User: What is this starting design, and how does it sit on its target?
Target, the antirepressor protein C-terminal domain-containing protein from Bacillota: MNDVLNVTATQIDDMKHCIGFAIQRVKRGKYKAYRNRYIASDDNRGWDDLVSKGLARKQSFKNGSGENPQLYYLSEEGFRFLGGLLEVKITEMD
Starting nanobody: EVQLVESGGGVVQPGGSLRLSCVASRIDVSISTMAWYRQTPGNQRDWLATIGSRGGTRYADSVKGRFTVSRDNAKNTVYLQMNSLRPEDTALYYCRDLNSDYWGQGTLVTVSS

Predicted structure:
């Protein structure tokens, strides 16, 4: 866990896209994430690094094509980390 | 269009200090979340530090205690004070608004004995 605060620009951007973050949807310092998902066609090195750091989680799913698709999503700690960077309290919608 | 101009890079001995500047135009740093990154050849850009509109700062573990981010709203400028520099700090340094897709050309820091 000693590298939790060592992330790349791409990883930050991917976390924002995962939850659909847009500054225009922030209200009174809060953002309600209407989604929490990132689908990759295979294992993704950047997301696997976030998983190892406890900022994201991963699960496999089948799509019938023989590919190895992966679903990534932010953990509670991922929400807190990203929210700290953006100065926004991030919660899931309902 | 948004412009971010990094400057202040140079050659310094290990243990030395440098102060980087990032002058912004067409974006108001006082209401933005500004960040510093660095990149070495063949690697992705690593996040180093963030300063939010309310002045809160966060640092990557690799630079915590050695680097300090600050800003001067009157000059629309963000700074990165780098102390106790090490050879592994040699990189191209960028500033960026976290909500922008724009990257400047960066400023080069070389730490060599």
């Amino acid at each position: 866990m000693n590298d939790v605060l060592n992330v790349t620009a791409t990883q930050i951007d991917d976390m924002k896209h995962c939850i659909g973050f847009a500054i225009q949807r922030v209200k009174r310092g809060k953002y309600k994430a209407y989604r929490n998902r990132y689908i990759a066609s295979d294992d993704n090195r950047g997301w696997d690094d976030l998983v190892s750091k406890g900022l994201a989680r991963k699960q496999s799913f089948k799509n019938g094509s023989g590919e190895n698709p992966q679903l990534y999503y932010l953990s509670e700690e991922g929400f807190r980390f990203l929210g700290g960077l953006l100065e926004v309290k991030i919660t899931e919608m309902d | 269009e948004v412009q971010l101009v990094e400057s202040g890079g140079g050659v310094v001995q290990p243990g030395g200090s440098l102060r980087l500047s990032c002058v912004a135009s067409r974006i108001d740093v006082s209401i933005s979340t500004m960040a510093w990154y660095r990149q070495t050849p063949g690697n992705q850009r690593d996040w180093l530090a963030t300063i939010g509109s309310r002045g809160g700062t966060r640092y990557a573990d690799s630079v915590k205690g050695r680097f300090t981010v600050s800003r001067d709203n009157a000059k629309n400028t963000v700074y990165l004070q780098m102390n106790s520099l090490r050879p592994e700090d040699t990189a191209l340094y960028y500033c960026r608004d976290l909500n922008s897709d724009y990257w400047g050309q960066g400023t080069l820091v070389t730490v060599s004995s």

Reply: All structures and outcomes here are computed, not measured, and nanobody numbering is simply sequential. The framework does much of the work: W47 rests against target L5, V7, I12 and L85, while Y37 and W103 touch target A9. In CDR2, S53 and R54 hydrogen-bond to target E87. In CDR3, R96 forms a salt bridge with target D13, and L98 meets target L85 and L86. This design is the reference until a mutant improves on it.

User: Binder T33 grazes target L85 and L86, and binder G52 grazes target E87. Is T33Q+G52T expected to keep, gain or lose binding?

Reply: It is likely to lose a great deal, and no reliable pose emerges. Both swaps add bulk, so crowding is plausible, but neither can be blamed individually.

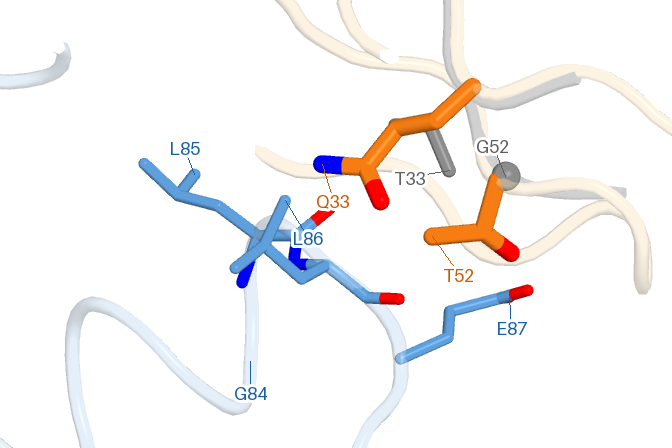
T33Q+G52T laid onto the reference pose near target G84 to E87, with old side chains gray, new ones orange and target residues blue. The close-ups each come from a single predicted structure, whose polar contacts are dashed; the text counts only contacts that most of the models share.

User: Binder Y59 only brushes target L5. Should I expect Y59L to boost binding?

Reply: No, expect a decline. The pose becomes uncertain, which so faint an original contact does not explain.

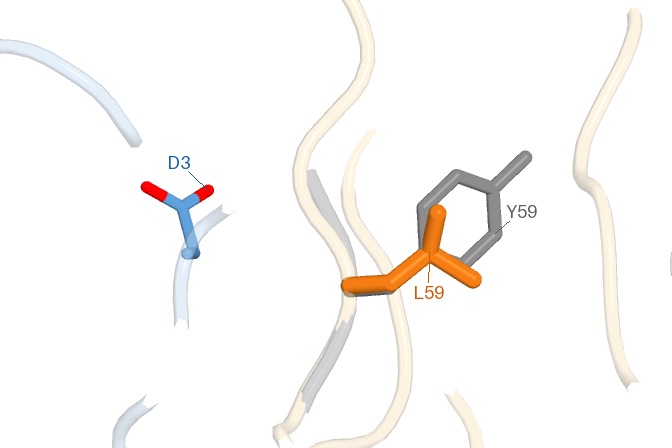
Y59L beside target D3.

User: Binder G55 lightly touches target E87. Assume G55D is introduced. Is binding predicted to drop?

Reply: No, it is predicted to stay about level, so the reference stands. D55 finds no lasting partner, and the pose shifts, loosening the hold of S53 and R54 on target E87 and of L98 on target L85. The contacts don't show why this costs so little.

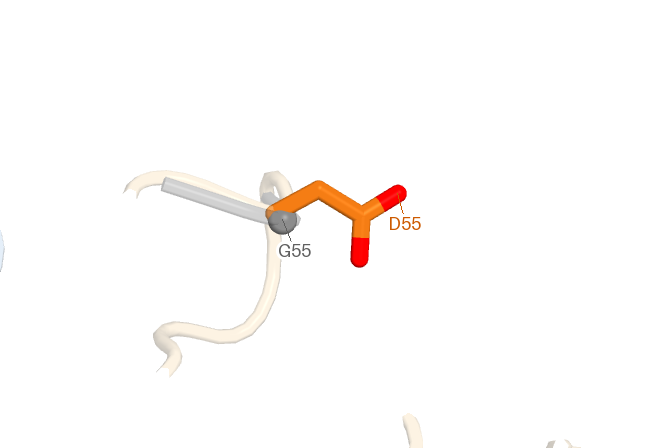
G55D, with no target residue close enough to draw.

User: Binder G52 sits at the edge of target E87. Categorise G52S alone: affinity-enhancing, reducing or neutral.

Reply: Predicted to be neutral, and not carried forward. S52 touches and hydrogen-bonds to target E87, but S53 loses its own bonds to that residue. One partner seems merely to replace another.

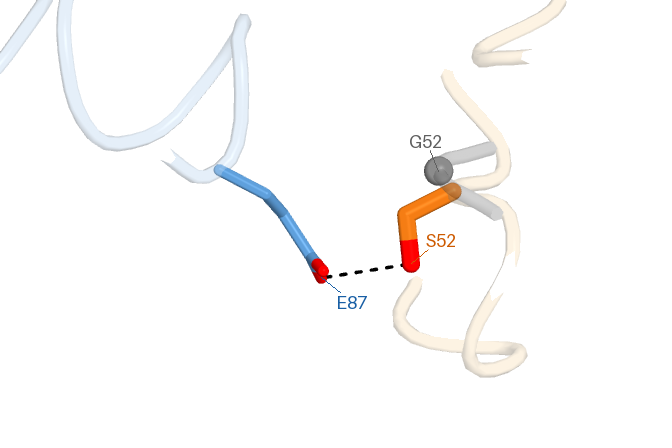
G52S beside target E87.

User: Back to binder Y59 and its faint contact with target L5. Is Y59I likely to keep, gain or lose binding?

Reply: Likely to lose, again without a dependable pose. Perhaps the tyrosine supports the nanobody's own structure in a way these aliphatic side chains cannot.

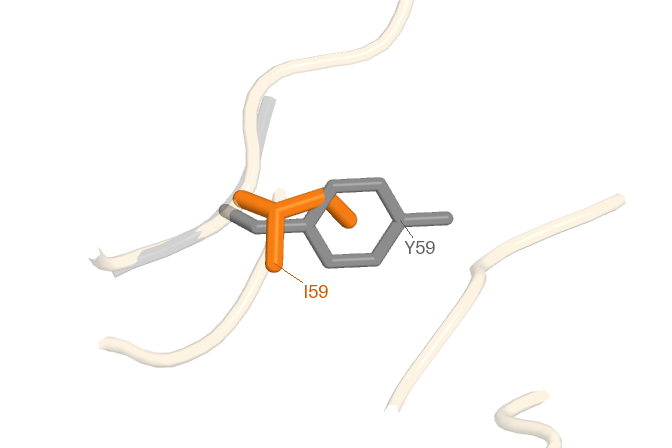
Y59I, with no target residue within drawing range.

User: Binder R54 lies against target E87 and hydrogen-bonds to it. Should I expect R54F to boost binding?

Reply: Yes, a boost is likely, and this becomes the reference. F54 still rests on target E87, though without those hydrogen bonds. The arginine has no salt bridge to give up, and a ring may cover the glutamate's carbon chain better.

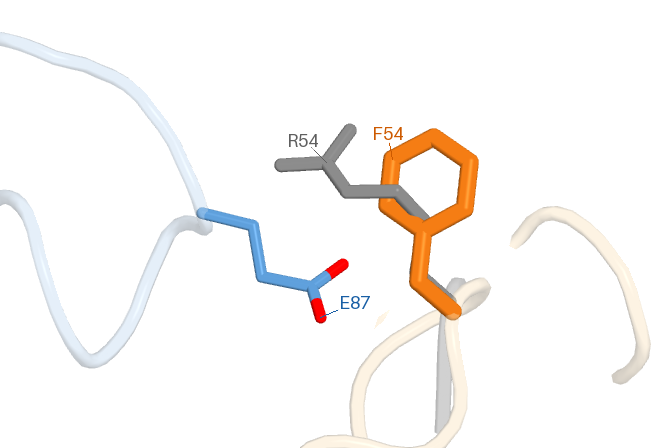
R54F beside target E87.

User: Binder N99 hydrogen-bonds to target K16. With N99D, is binding predicted to drop?

Reply: Yes, it is predicted to drop sharply, with no trustworthy pose. An acid near a lysine looks attractive, but target F21, I23 and L86 are also close, and their nonpolar surface may make a charge costly.

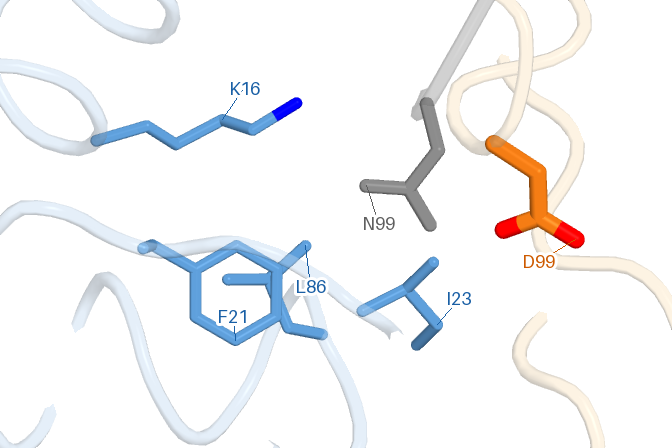
N99D laid onto the reference pose near target K16, F21, I23 and L86.

User: Binder Y59 now grazes target V4. How would you categorise Y59R?

Reply: Affinity-reducing, in the prediction. R59 only skims target M1 and D3, and binder L98 slips off target L85. With leucine and isoleucine also faring worse, a supporting role for tyrosine looks more plausible.

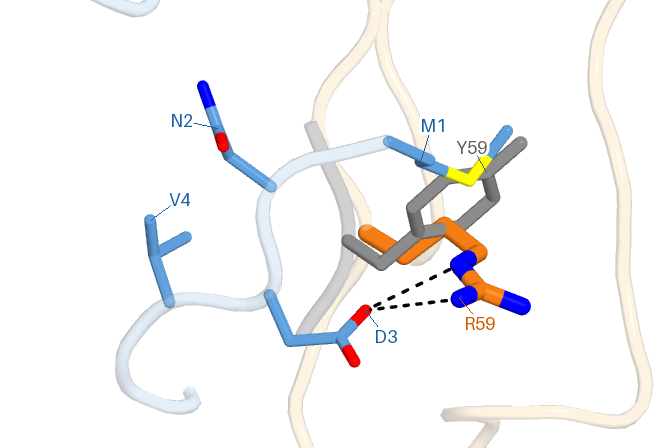
Y59R beside target M1, N2, D3 and V4.

User: Binder R58 lies across target G84 and L85 and hydrogen-bonds to the G84 backbone. Is R58Y expected to keep, gain or lose binding?

Reply: It is likely to lose heavily. Y58 covers the same residues but lacks the hydrogen bond. Target G84 is near a helix end, where exposed backbone carbonyls probably suit arginine's charged tip.

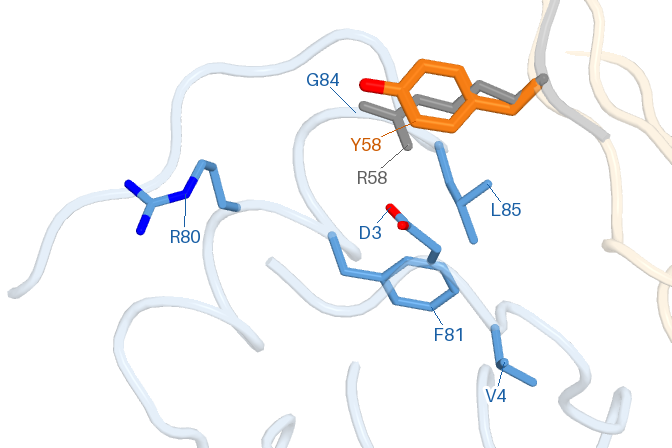
R58Y near target R80, F81, G84 and L85.

User: Binder T33 brushes target L85 and L86, and binder N99 bonds to target K16. Should I expect T33S+N99F to boost binding?

Reply: Yes, a boost is likely, and both swaps join the reference. S33 hydrogen-bonds to the backbone of target L85, while F99 settles against target F21, I23 and L86. Binder D101 also gains a salt bridge with target K16, although it approaches the like-charged target D13. Covering the nonpolar patch plausibly helps, but the credit belongs to the pair.

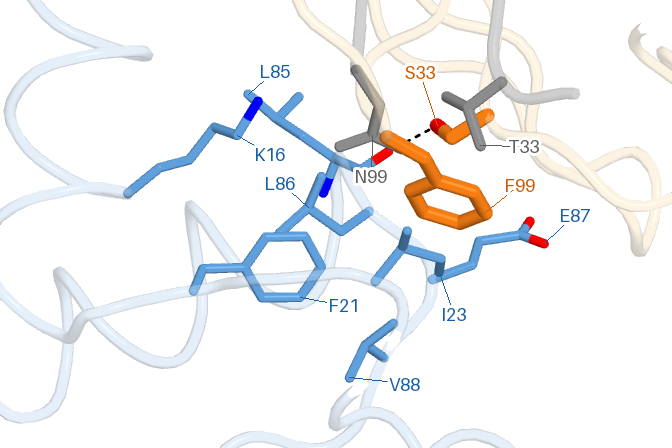
T33S+N99F near target K16, F21, I23, L85 and L86.

User: Binder F99 now rests on target F21, I23 and L86. Assume F99W is introduced. Is binding predicted to drop?

Reply: Yes, a steep drop is predicted, and the pose is no longer well defined. The double ring is probably too large for the space.

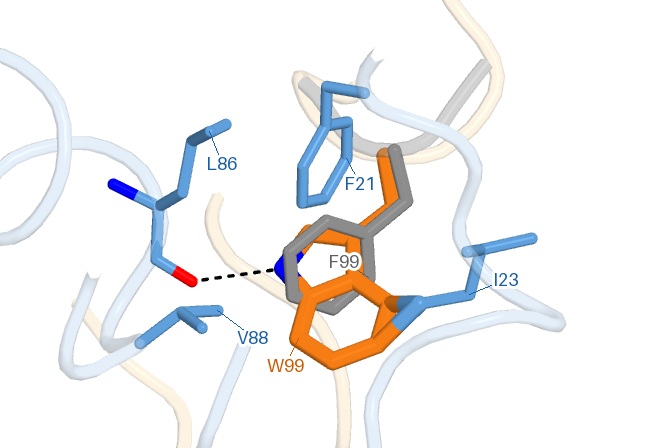
F99W near target F21, I23, L86 and V88.

User: Starting from that same F99 contact, categorise F99L.

Reply: Predicted to be affinity-neutral, so F99 stays. L99 reaches the same target residues, suggesting that the patch needs a moderately sized hydrophobic group, not necessarily an aromatic one.

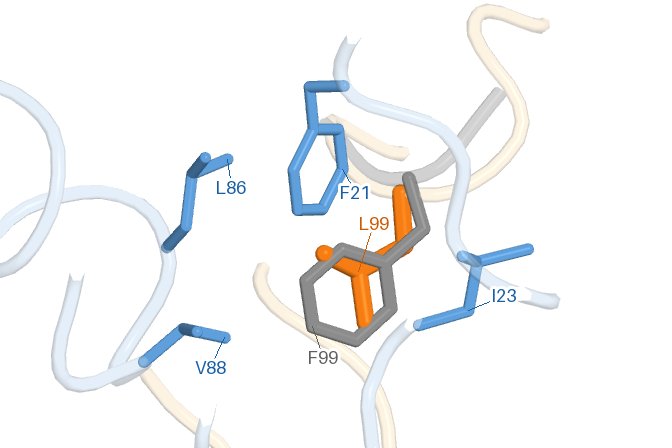
F99L near target F21, I23, L86 and V88.

User: Binder S53 hydrogen-bonds to target E87 through both backbone and side chain. Is S53P expected to keep, gain or lose binding?

Reply: Likely to gain, making it the new reference. P53 cannot donate those bonds and simply leans on target E87. Its ring may compensate by stiffening CDR2 in a suitable shape.

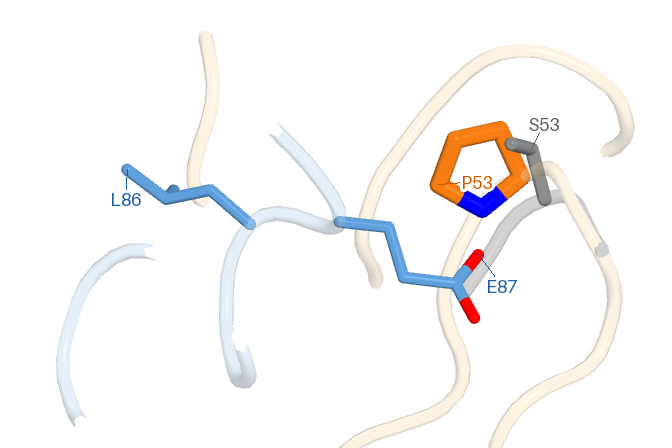
S53P beside target L86 and E87.

User: Binder I31 has no lasting contact with the target. Should I expect I31S to boost binding?

Reply: Yes, a boost is likely, and the reference takes it on. S31 makes no lasting contact either, and binder D61 stops touching target L5, so the contacts leave this gain unexplained.

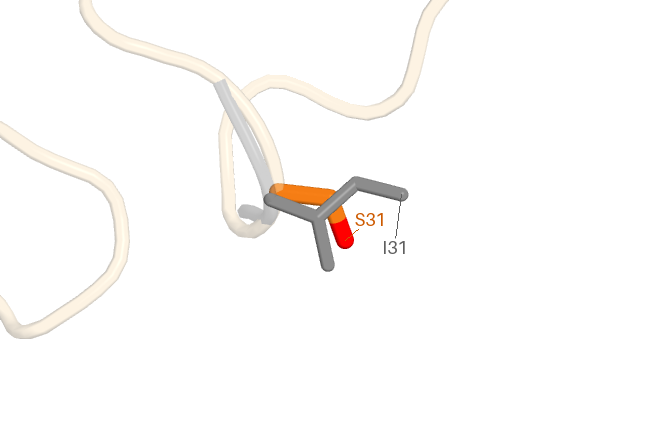
I31S, with no target residue near enough to show.

User: Binder T50 sits against target L85. With T50Y, is binding predicted to drop?

Reply: Yes, it is predicted to fall a long way. Y50 touches target L5 as well as L85, but the nanobody adopts a different pose. The ring probably cannot fit into the original arrangement.

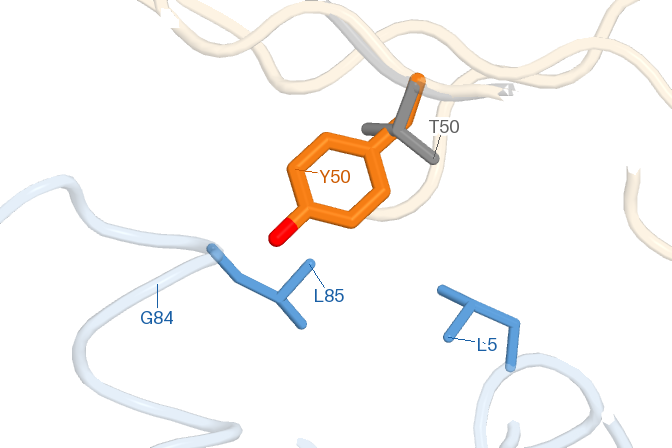
T50Y near target L5, G84 and L85, with the old binder laid onto the new pose.

User: Binder P53 leans on target E87, while binder R58 covers target G84 and L85 and bonds to the G84 backbone. Categorise P53T+R58K.

Reply: Predicted to be affinity-reducing. T53 makes a backbone hydrogen bond to target E87, and K58 keeps the packing but loses the bond to target G84. Either that loss or a more flexible loop could be responsible, since the swaps come together.

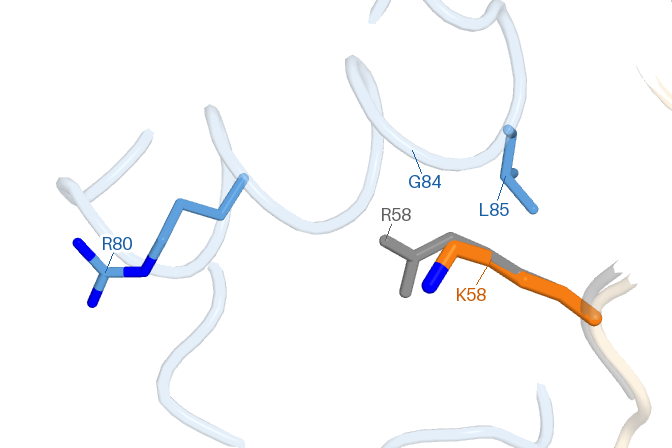
R58K near target R80, G84 and L85.

User: Which design comes out best overall?

Reply: The one carrying I31S+T33S+S53P+R54F+N99F, which has a confidently modelled interface and is predicted to bind far better than the start.
Its sequence: EVQLVESGGGVVQPGGSLRLSCVASRIDVSSSSMAWYRQTPGNQRDWLATIGPFGGTRYADSVKGRFTVSRDNAKNTVYLQMNSLRPEDTALYYCRDLFSDYWGQGTLVTVSS

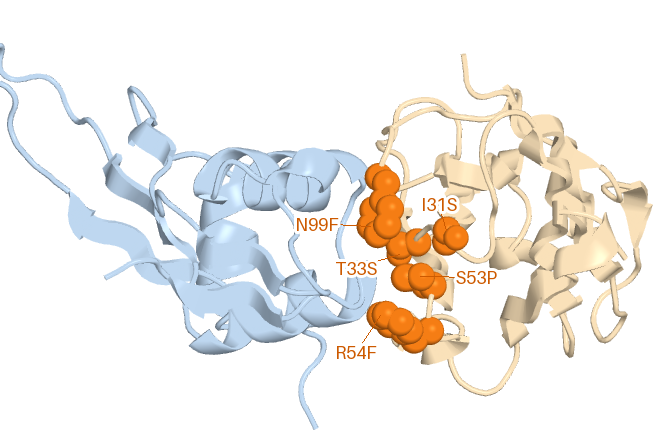
The final complex, with the target pale blue, the binder pale orange and side chains changed from the start as orange spheres.

User: What does this target want from a binder?

Reply: The predictions favor a largely hydrophobic face edged with backbone hydrogen bonds. Binder W47 covers target L5, V7, I12, F81 and L85, with Y37 and W103 on target A9, while the backbones of R45 and W47 pair with target A9 and V7. Binder R96 and D101 complement target D13 and K16. These residues are never swapped, so their importance is inferred from the structure.

Among the varied binder positions, the predictions favor phenylalanine or leucine at 99 against target I23 and L86, accompanied by serine at 33 beside target L85. Target E87 suits packing from P53 and F54, with hydrogen bonds supplied by the CDR2 backbone. Arginine is preferred at 58 for target G84, as are tyrosine at 59 and serine at 31, both for less clear reasons.

They disfavor tyrosine at 50 or 58, aspartate or tryptophan at 99, and the pairs T33Q+G52T and P53T+R58K.